User: The target is a putative ATP-dependent zinc protease domain-containing protein from a Candidatus Bathyarchaeota archaeon.

Target sequence, possibly a single domain: MRRKKVGLVERVRVSGPKGAFWINAKIDTGSERTSLDSRLTRKIGLGPVLGYVKIRSSHRDTSMKRPVMKIKLDIAGEKFTLNAGINDRSRLRYRAIIGKDVLTAGHFLIDPAKPKPKPIHKKPKP

Starting nanobody, numbered sequentially along the chain: QVQLQESGGGLVQAGGSLRLSCAASGNISSVSSRGWYRQAPGKEREFVAAIFGSGVTLYADSVKGRFTISRDNAKNTVYLQMNSLKPEDTAVYYCASLTSDYWGQGTQVTVSS

The two are predicted to dock like this:
Amino acid sequence: MRRKKVGLVERVRVSGPKGAFWINAKIDTGSERTSLDSRLTRKIGLGPVLGYVKIRSSHRDTSMKRPVMKIKLDIAGEKFTLNAGINDRSRLRYRAIIGKDVLTAGHFLIDPAKPKPKPIHKKPKP
Amino acid sequence: QVQLQESGGGLVQAGGSLRLSCAASGNISSVSSRGWYRQAPGKEREFVAAIFGSGVTLYADSVKGRFTISRDNAKNTVYLQMNSLKPEDTAVYYCASLTSDYWGQGTQVTVSS
């Protein structure tokens, strides 16, 4: 069976009770857990908070305390339900990080030469 | 370094209110996202509420509608307003950074029936 490929950035669909969004997400083999920007939680109506996880930085003697929430995720034609970490990504390029949890569950191969998806346009200004 | 200092805990009757404060000092850039966690005797520490640097707030289902997290940037202080308190809210409440391995010392909240 041929394994599906993902690039360094993939267009993914993140879904919750109030709706869904297509976003560009960074594919990150350095992250154990998929994470979402806090602002998306309200837009798609995520809840409840299921708990929190401690995530140790491999390059620092620090740990992060991330609330976790269940999400539905579509990536490369595959569907997942997972517990995503929630953090503030408001100053970061990508609103979501796809970590090893999804990459392993989907048996994806990573192809760095795969073209990045087009940027998602902001709404026109008034 | 960063210091997180909790205050406002105490003894209150069921149905009452308390406001907890979490003042930050030192390198405050590392604590822009803060949360409250609590631990009752014999139980694991659990998430209560968070306020992210973005301003987004999250709550555990057990406190949603009764507790409100907020912040005062001028004072580098995060607040937890606790209304309609129940005996099951009895715990040590810890302020914590969401982005670093720092916790306050905790403040006791005891809700009597």

Expert: All structures and effects here are computed predictions, assessed at the binding interface, rather than measurements.

User: What does p.Leu58Gln do to the starting nanobody?

Expert: It gives a large predicted loss. Leu58, in CDR2, rests on the target's Val49, Pro67, Met69 and Ile86, and the mutant has no reliable pose. A polar amide probably suits that hydrophobic patch poorly. The starting design remains the template.

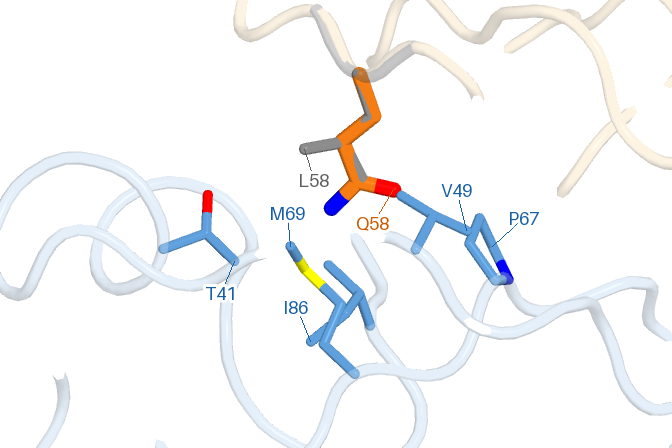
p.Leu58Gln overlaid on the template's pose, with the old side chain gray, the new one orange, and target residues, including Val49, Pro67, Met69 and Ile86, blue. The close-ups each come from a single predicted structure, whose polar contacts are dashed; some don't hold up in repeat predictions, and the text doesn't count them.

User: What about p.Phe52Trp with p.Ser97Thr?

Expert: The pair is predicted to destabilize the complex. Phe52, in CDR2, lies against the target's Ser38, Pro67, Ile86, Asn87 and Asp88, while Ser97, in CDR3, makes a backbone hydrogen bond to target Lys65. The mutant docks differently, with Trp52 on target Asp101 and Ala105, and Thr97 bonded to target His107. Neither edit can be blamed alone.

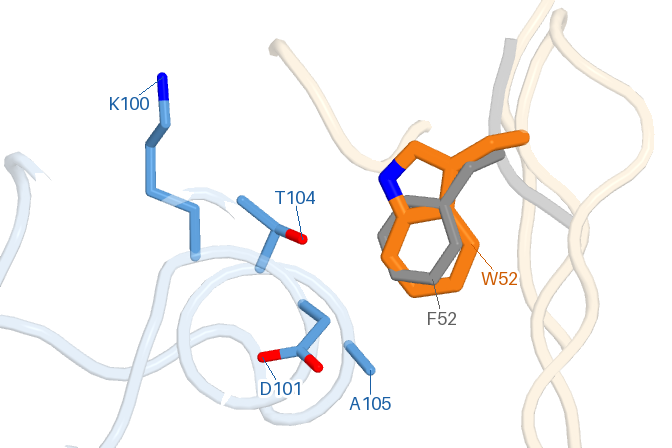
p.Phe52Trp near target Asp101 and Ala105, with the old binder overlaid on the new pose.

User: And p.Ser54Arg?

Expert: This is a predicted loss. Ser54, in CDR2, touches target Arg39 and hydrogen-bonds to target Ser38 and, through the backbone, Asp88. Arginine contacts Arg39 and Ser90 but gives up both bonds, and its positive charge may be repelled by Arg39.

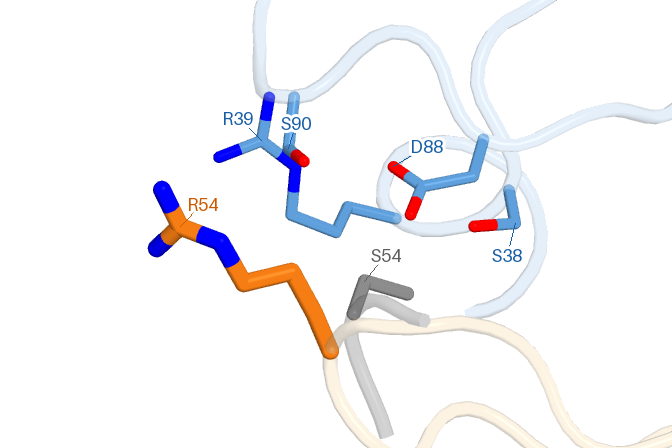
p.Ser54Arg with target Ser38, Arg39, Asp88 and Ser90.

User: How does p.Phe52Pro fare?

Expert: It is predicted to destabilize the complex greatly, and no dependable pose emerges. Proline probably cannot cover the target surface that the aromatic ring spans.

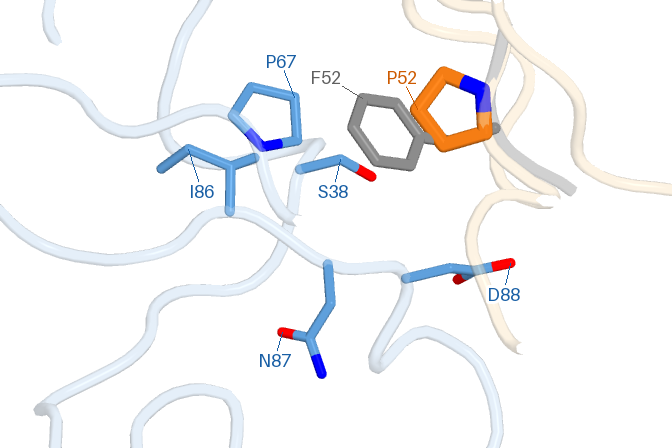
p.Phe52Pro overlaid on the template's pose, with target Ser38, Pro67, Ile86 and Asp88.

User: What happens with p.Ser33Asn, in CDR1?

Expert: The prediction is essentially unchanged, so the template stays. Ser33 only grazes target Asp88, whereas asparagine hydrogen-bonds to it, and framework Tyr37 gains contact with target Lys65. However, the binder's Ser54 loses its own bond to Asp88, which may cancel the benefit.

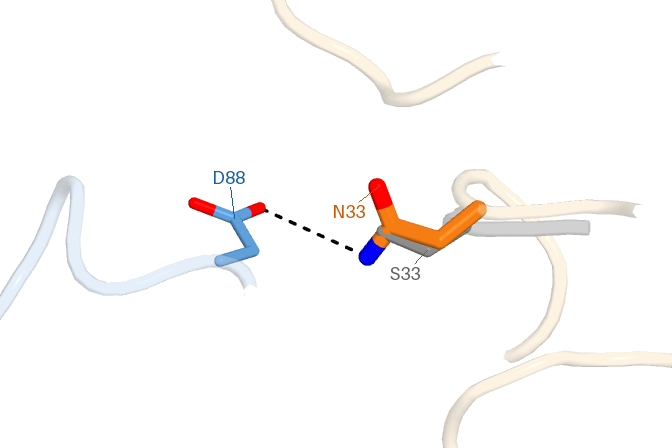
p.Ser33Asn with target Asp88.

User: And p.Leu58Phe?

Expert: A large loss is predicted, with no trustworthy pose. Phenylalanine is hydrophobic too, so the target patch around Met69 and Ile86 seems to require leucine's size and shape as well.

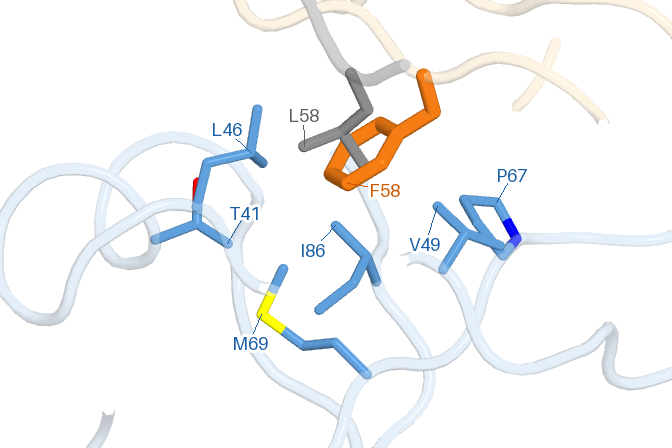
p.Leu58Phe with target Val49, Pro67, Met69 and Ile86.

User: What about p.Gly53Phe with p.Leu98Phe?

Expert: Together they are about neutral in the prediction and are not kept. In CDR2, Phe53 meets target Asp88 and Arg91, where glycine only brushes Asp88. In CDR3, Phe98 leans on target Pro67 but lacks leucine's backbone bond to target Lys65. The binder's Tyr37 gains a bond to Lys65 while Ser97 loses one, and its Asp61 leaves target Pro48, so the changes may offset each other.

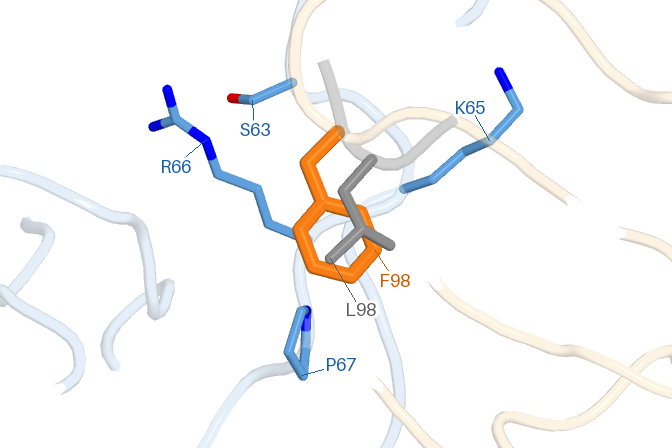
p.Leu98Phe with target Lys65, Arg66 and Pro67.

User: What does p.Ser97Leu do?

Expert: It brings a large predicted gain and becomes the template. Residue 97 keeps its backbone bond to target Lys65, and the binder's Tyr37 now presses against that lysine. The leucine adds no target contact itself, so it may act indirectly, perhaps by settling CDR3.

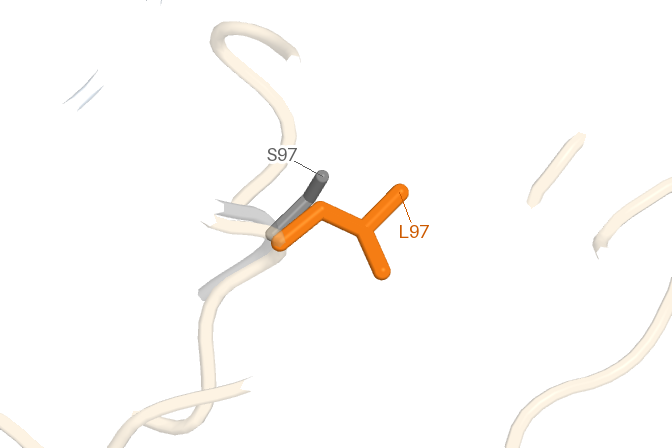
p.Ser97Leu, with no target residue close enough to be drawn.

User: And p.Ser100Asp, in CDR3?

Expert: The edit is predicted to destabilize the complex. Aspartate retains serine's backbone bond to target Lys65 and adds contact with target Thr62, so the contacts leave the loss unexplained.

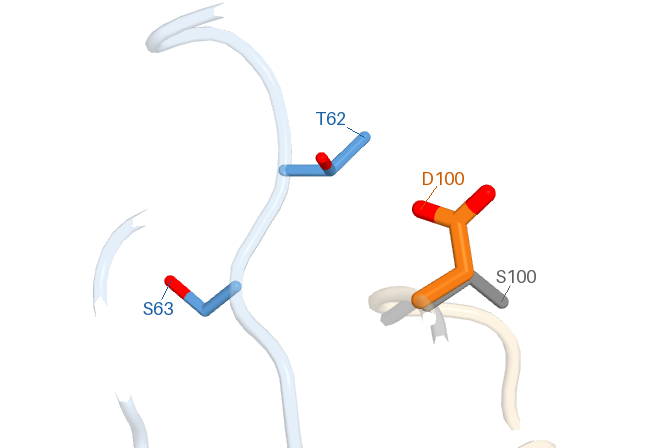
p.Ser100Asp with target Thr62 and Ser63.

User: What about p.Ser100Trp?

Expert: Here the predicted loss is large, although the backbone bond survives and the binder's Asp101 gains a salt bridge with target Lys65. The bulky ring may fit this loop poorly, though the contacts do not show why.

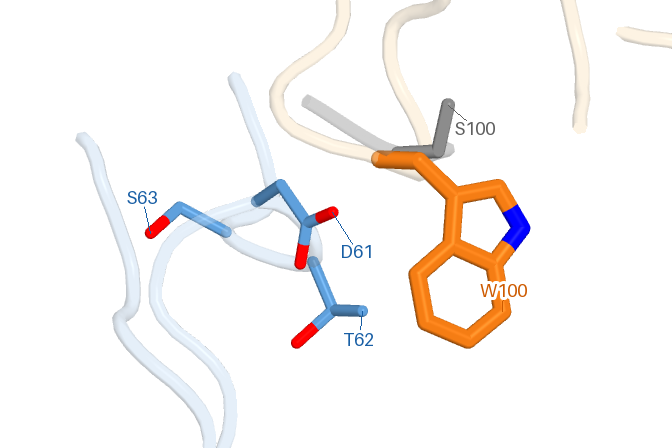
p.Ser100Trp with target Asp61, Thr62 and Ser63.

User: How does p.Ser54His fare?

Expert: It comes out as a predicted loss. Histidine only skims target Arg39, Asp88 and Ser90, apparently offering little in place of serine's two hydrogen bonds.

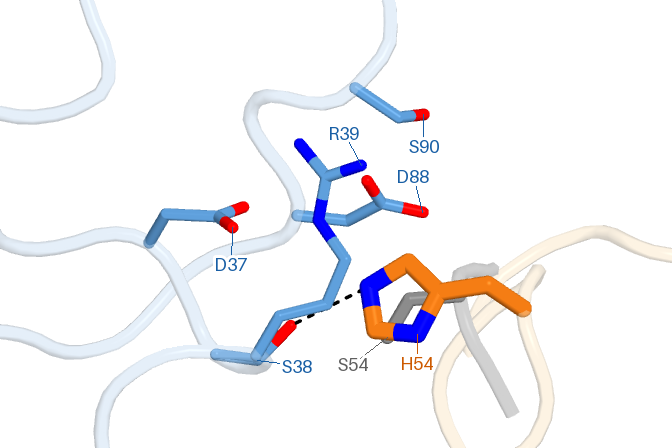
p.Ser54His with target Ser38, Arg39, Asp88 and Ser90.

User: And p.Ser54Pro with p.Ser100Thr?

Expert: This mutant is predicted to stabilize the complex, and both edits join Leu97 in the template. Pro54 gives up serine's hydrogen bonds but nestles against target Arg39 and Asp88, possibly stiffening CDR2. Thr100 keeps the backbone bond to target Lys65.

The framework also engages more: Tyr37 bonds to the backbone of Lys65, Glu44 forms a salt bridge with target Lys54, and Arg45 makes a backbone bond to target Tyr52. Meanwhile the binder's Leu97 and Leu98 lose their bonds to Lys65. Neither edit can take the credit alone.

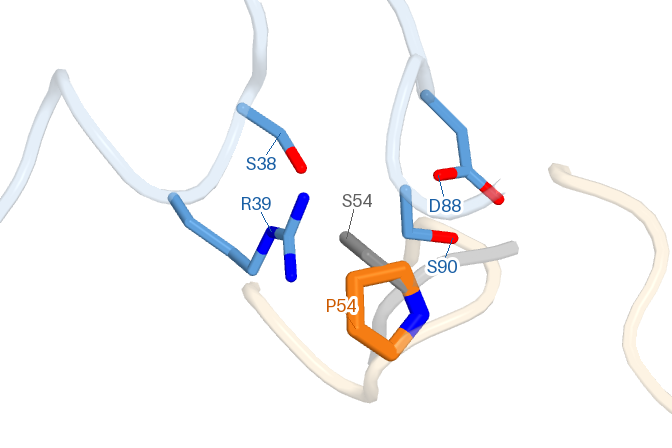
p.Ser54Pro with target Ser38, Arg39, Asp88 and Ser90.

User: What does p.Leu58Phe do on this template?

Expert: Again the predicted loss is large and the pose unreliable. The ring presumably still fits poorly where leucine meets the hydrophobic patch.

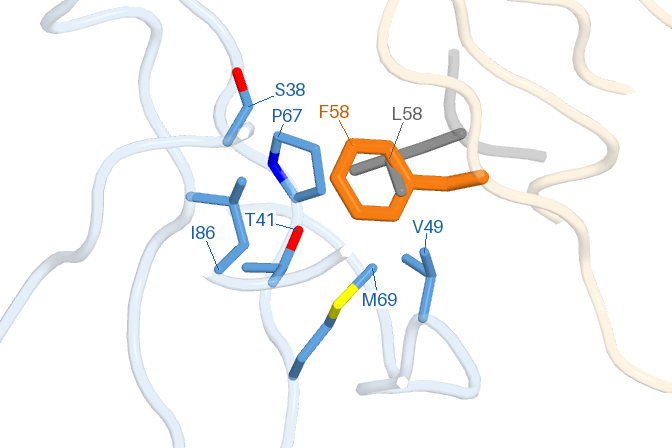
p.Leu58Phe with target Val49, Pro67, Met69 and Ile86.

User: And p.Phe52Leu?

Expert: It is predicted to destabilize the complex severely, leaving no credible pose. Leucine is nonpolar but probably lacks the broad, flat face that phenylalanine lays against target Pro67 and Ile86.

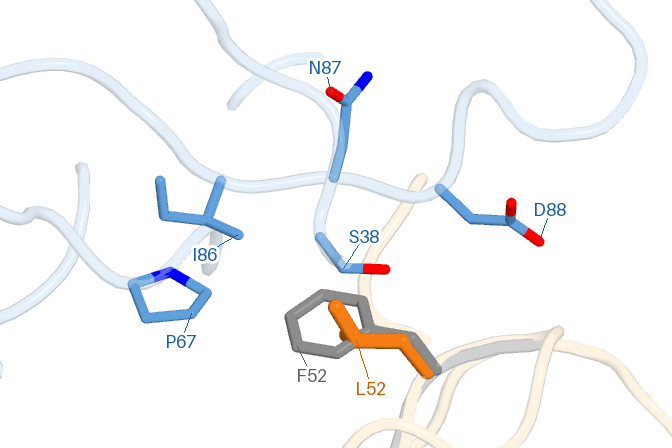
p.Phe52Leu overlaid on the template's pose, with target Ser38, Pro67, Ile86 and Asp88.

User: What about p.Gly53Lys?

Expert: The result is a large predicted loss. In this template Gly53 makes a backbone hydrogen bond to target Asp88. Lysine could in principle pair with that acid, but the mutant cannot be placed with confidence.

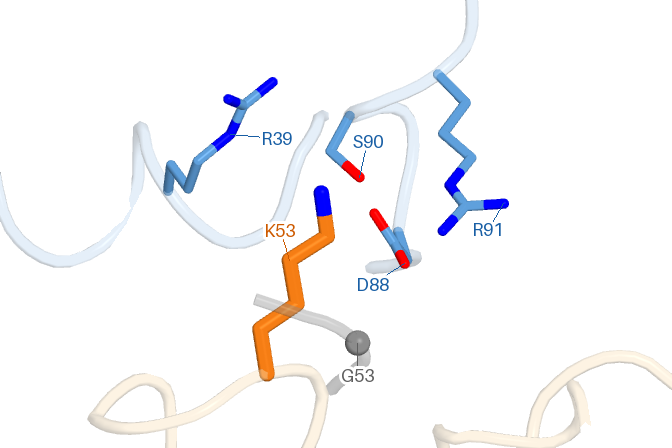
p.Gly53Lys overlaid on the template's pose, with target Arg39, Asp88 and Arg91.

User: And p.Gly53Ala?

Expert: This too is a large predicted loss. Alanine drops the bond and hardly reaches target Asp88, although the binder's Asp61 regains contact with target Pro48. Since Phe53 is tolerated in the earlier double mutant, the need for glycine may depend on context, perhaps on the neighboring Pro54.

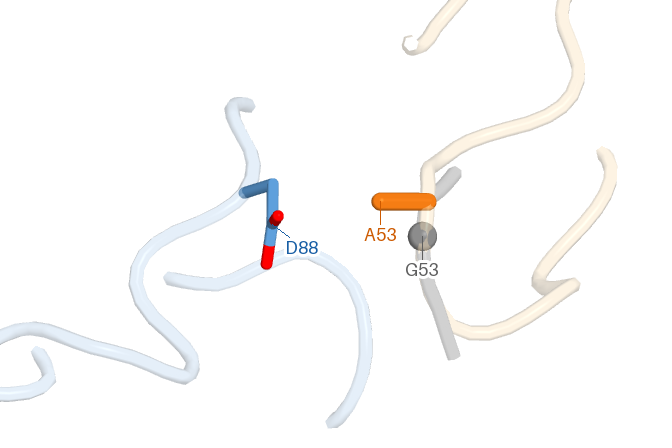
p.Gly53Ala with target Asp88.

User: What happens with p.Ser33Tyr and p.Val56Tyr together?

Expert: They are predicted to destabilize the complex greatly. Val56, in CDR2, sits against target Ser38 and Arg39. The mutant adopts another pose, where Tyr56 contacts target Arg33 and bonds to target Asp101, and Tyr33 grazes target Glu32 instead of Asp88. Either ring might be too bulky for the original arrangement.

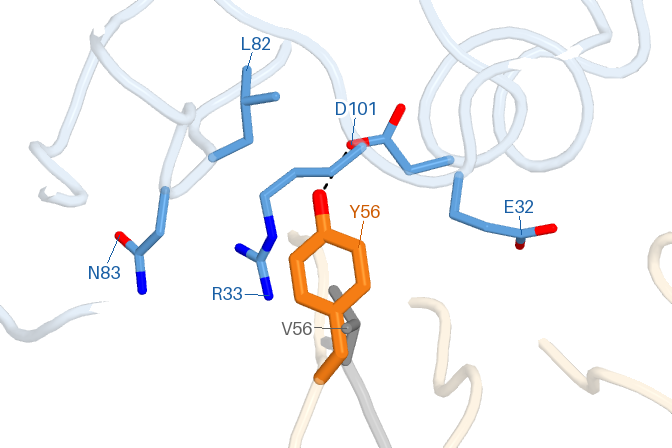
p.Val56Tyr near target Arg33 and Asp101, with the old binder overlaid on the new pose.

User: How about p.Pro54Glu?

Expert: A large predicted loss follows. Glutamate adds hydrogen bonds to target Ser38, Arg39 and Asp88, but brings its negative charge close to target Asp37 and Asp88. Repulsion, perhaps with the loss of proline's rigidity, probably outweighs those bonds.

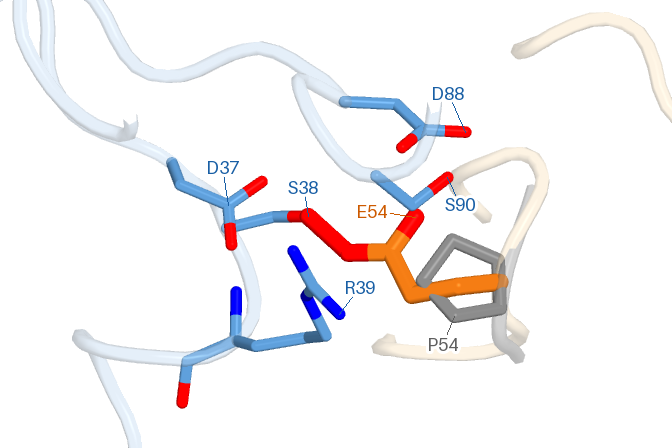
p.Pro54Glu with target Asp37, Ser38, Arg39 and Asp88.

User: And p.Pro54Gly with p.Thr100Phe?

Expert: The pair gives a large predicted loss. Glycine loses proline's contact with target Arg39 and scarcely meets Asp88. Phe100 keeps the backbone bond to target Lys65 and the binder's Leu98 regains one, but its Glu44 loses the salt bridge, and its Asp101 shifts from target Met64 to Thr62. The result echoes Trp100, though either edit could be responsible.

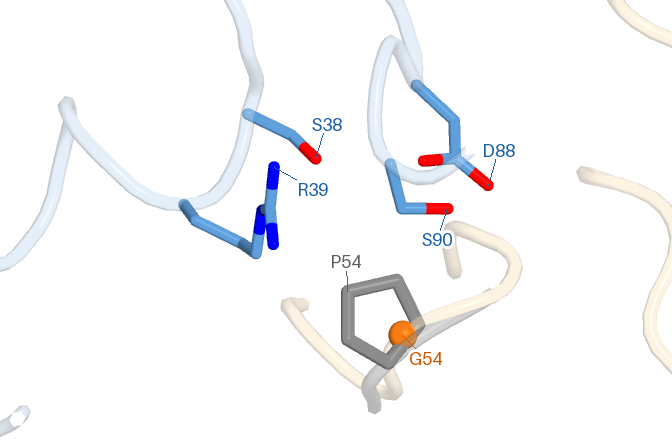
p.Pro54Gly with target Ser38, Arg39, Asp88 and Ser90.

User: Which design is best overall?

Expert: The template carrying p.Ser54Pro, p.Ser97Leu and p.Ser100Thr is a large predicted gain over the start, with a confidently modelled interface.

Its sequence: QVQLQESGGGLVQAGGSLRLSCAASGNISSVSSRGWYRQAPGKEREFVAAIFGPGVTLYADSVKGRFTISRDNAKNTVYLQMNSLKPEDTAVYYCALLTTDYWGQGTQVTVSS

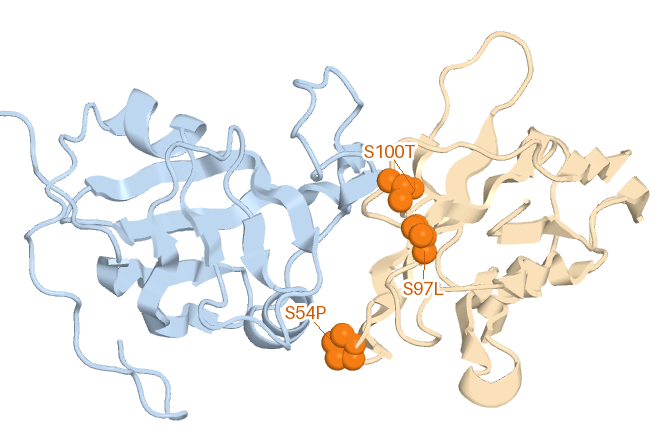
The whole final complex, with the target pale blue, the binder pale orange and the side chains that differ from the start as orange spheres.

User: What does this target want from a binder?

Expert: The predictions favor two closely fitted hydrophobic residues in CDR2: Phe52 against target Pro67 and Ile86, and Leu58 on target Val49, Pro67, Met69 and Ile86. Between them, they favor a compact turn beside target Ser38, Arg39 and Asp88, made of Gly53, Pro54 and Val56.

Target Lys65 is the other anchor, held by backbone bonds from the binder's Thr100 and Tyr102 and by packing from its Tyr37, Ala96 and Trp103. In CDR3, the predictions prefer leucine at 97 and a small, uncharged residue at 100. Framework Glu44, Arg45 and Phe47 extend the interface to target Val49, Tyr52 and Lys54.

They argue against replacing the binder's Phe52 or Leu58, adding a side chain at 53 beside Pro54, putting charge or bulk at 54 or 100, and introducing tyrosines at 33 and 56 together. Extra hydrogen bonds or salt bridges do not by themselves ensure a predicted gain.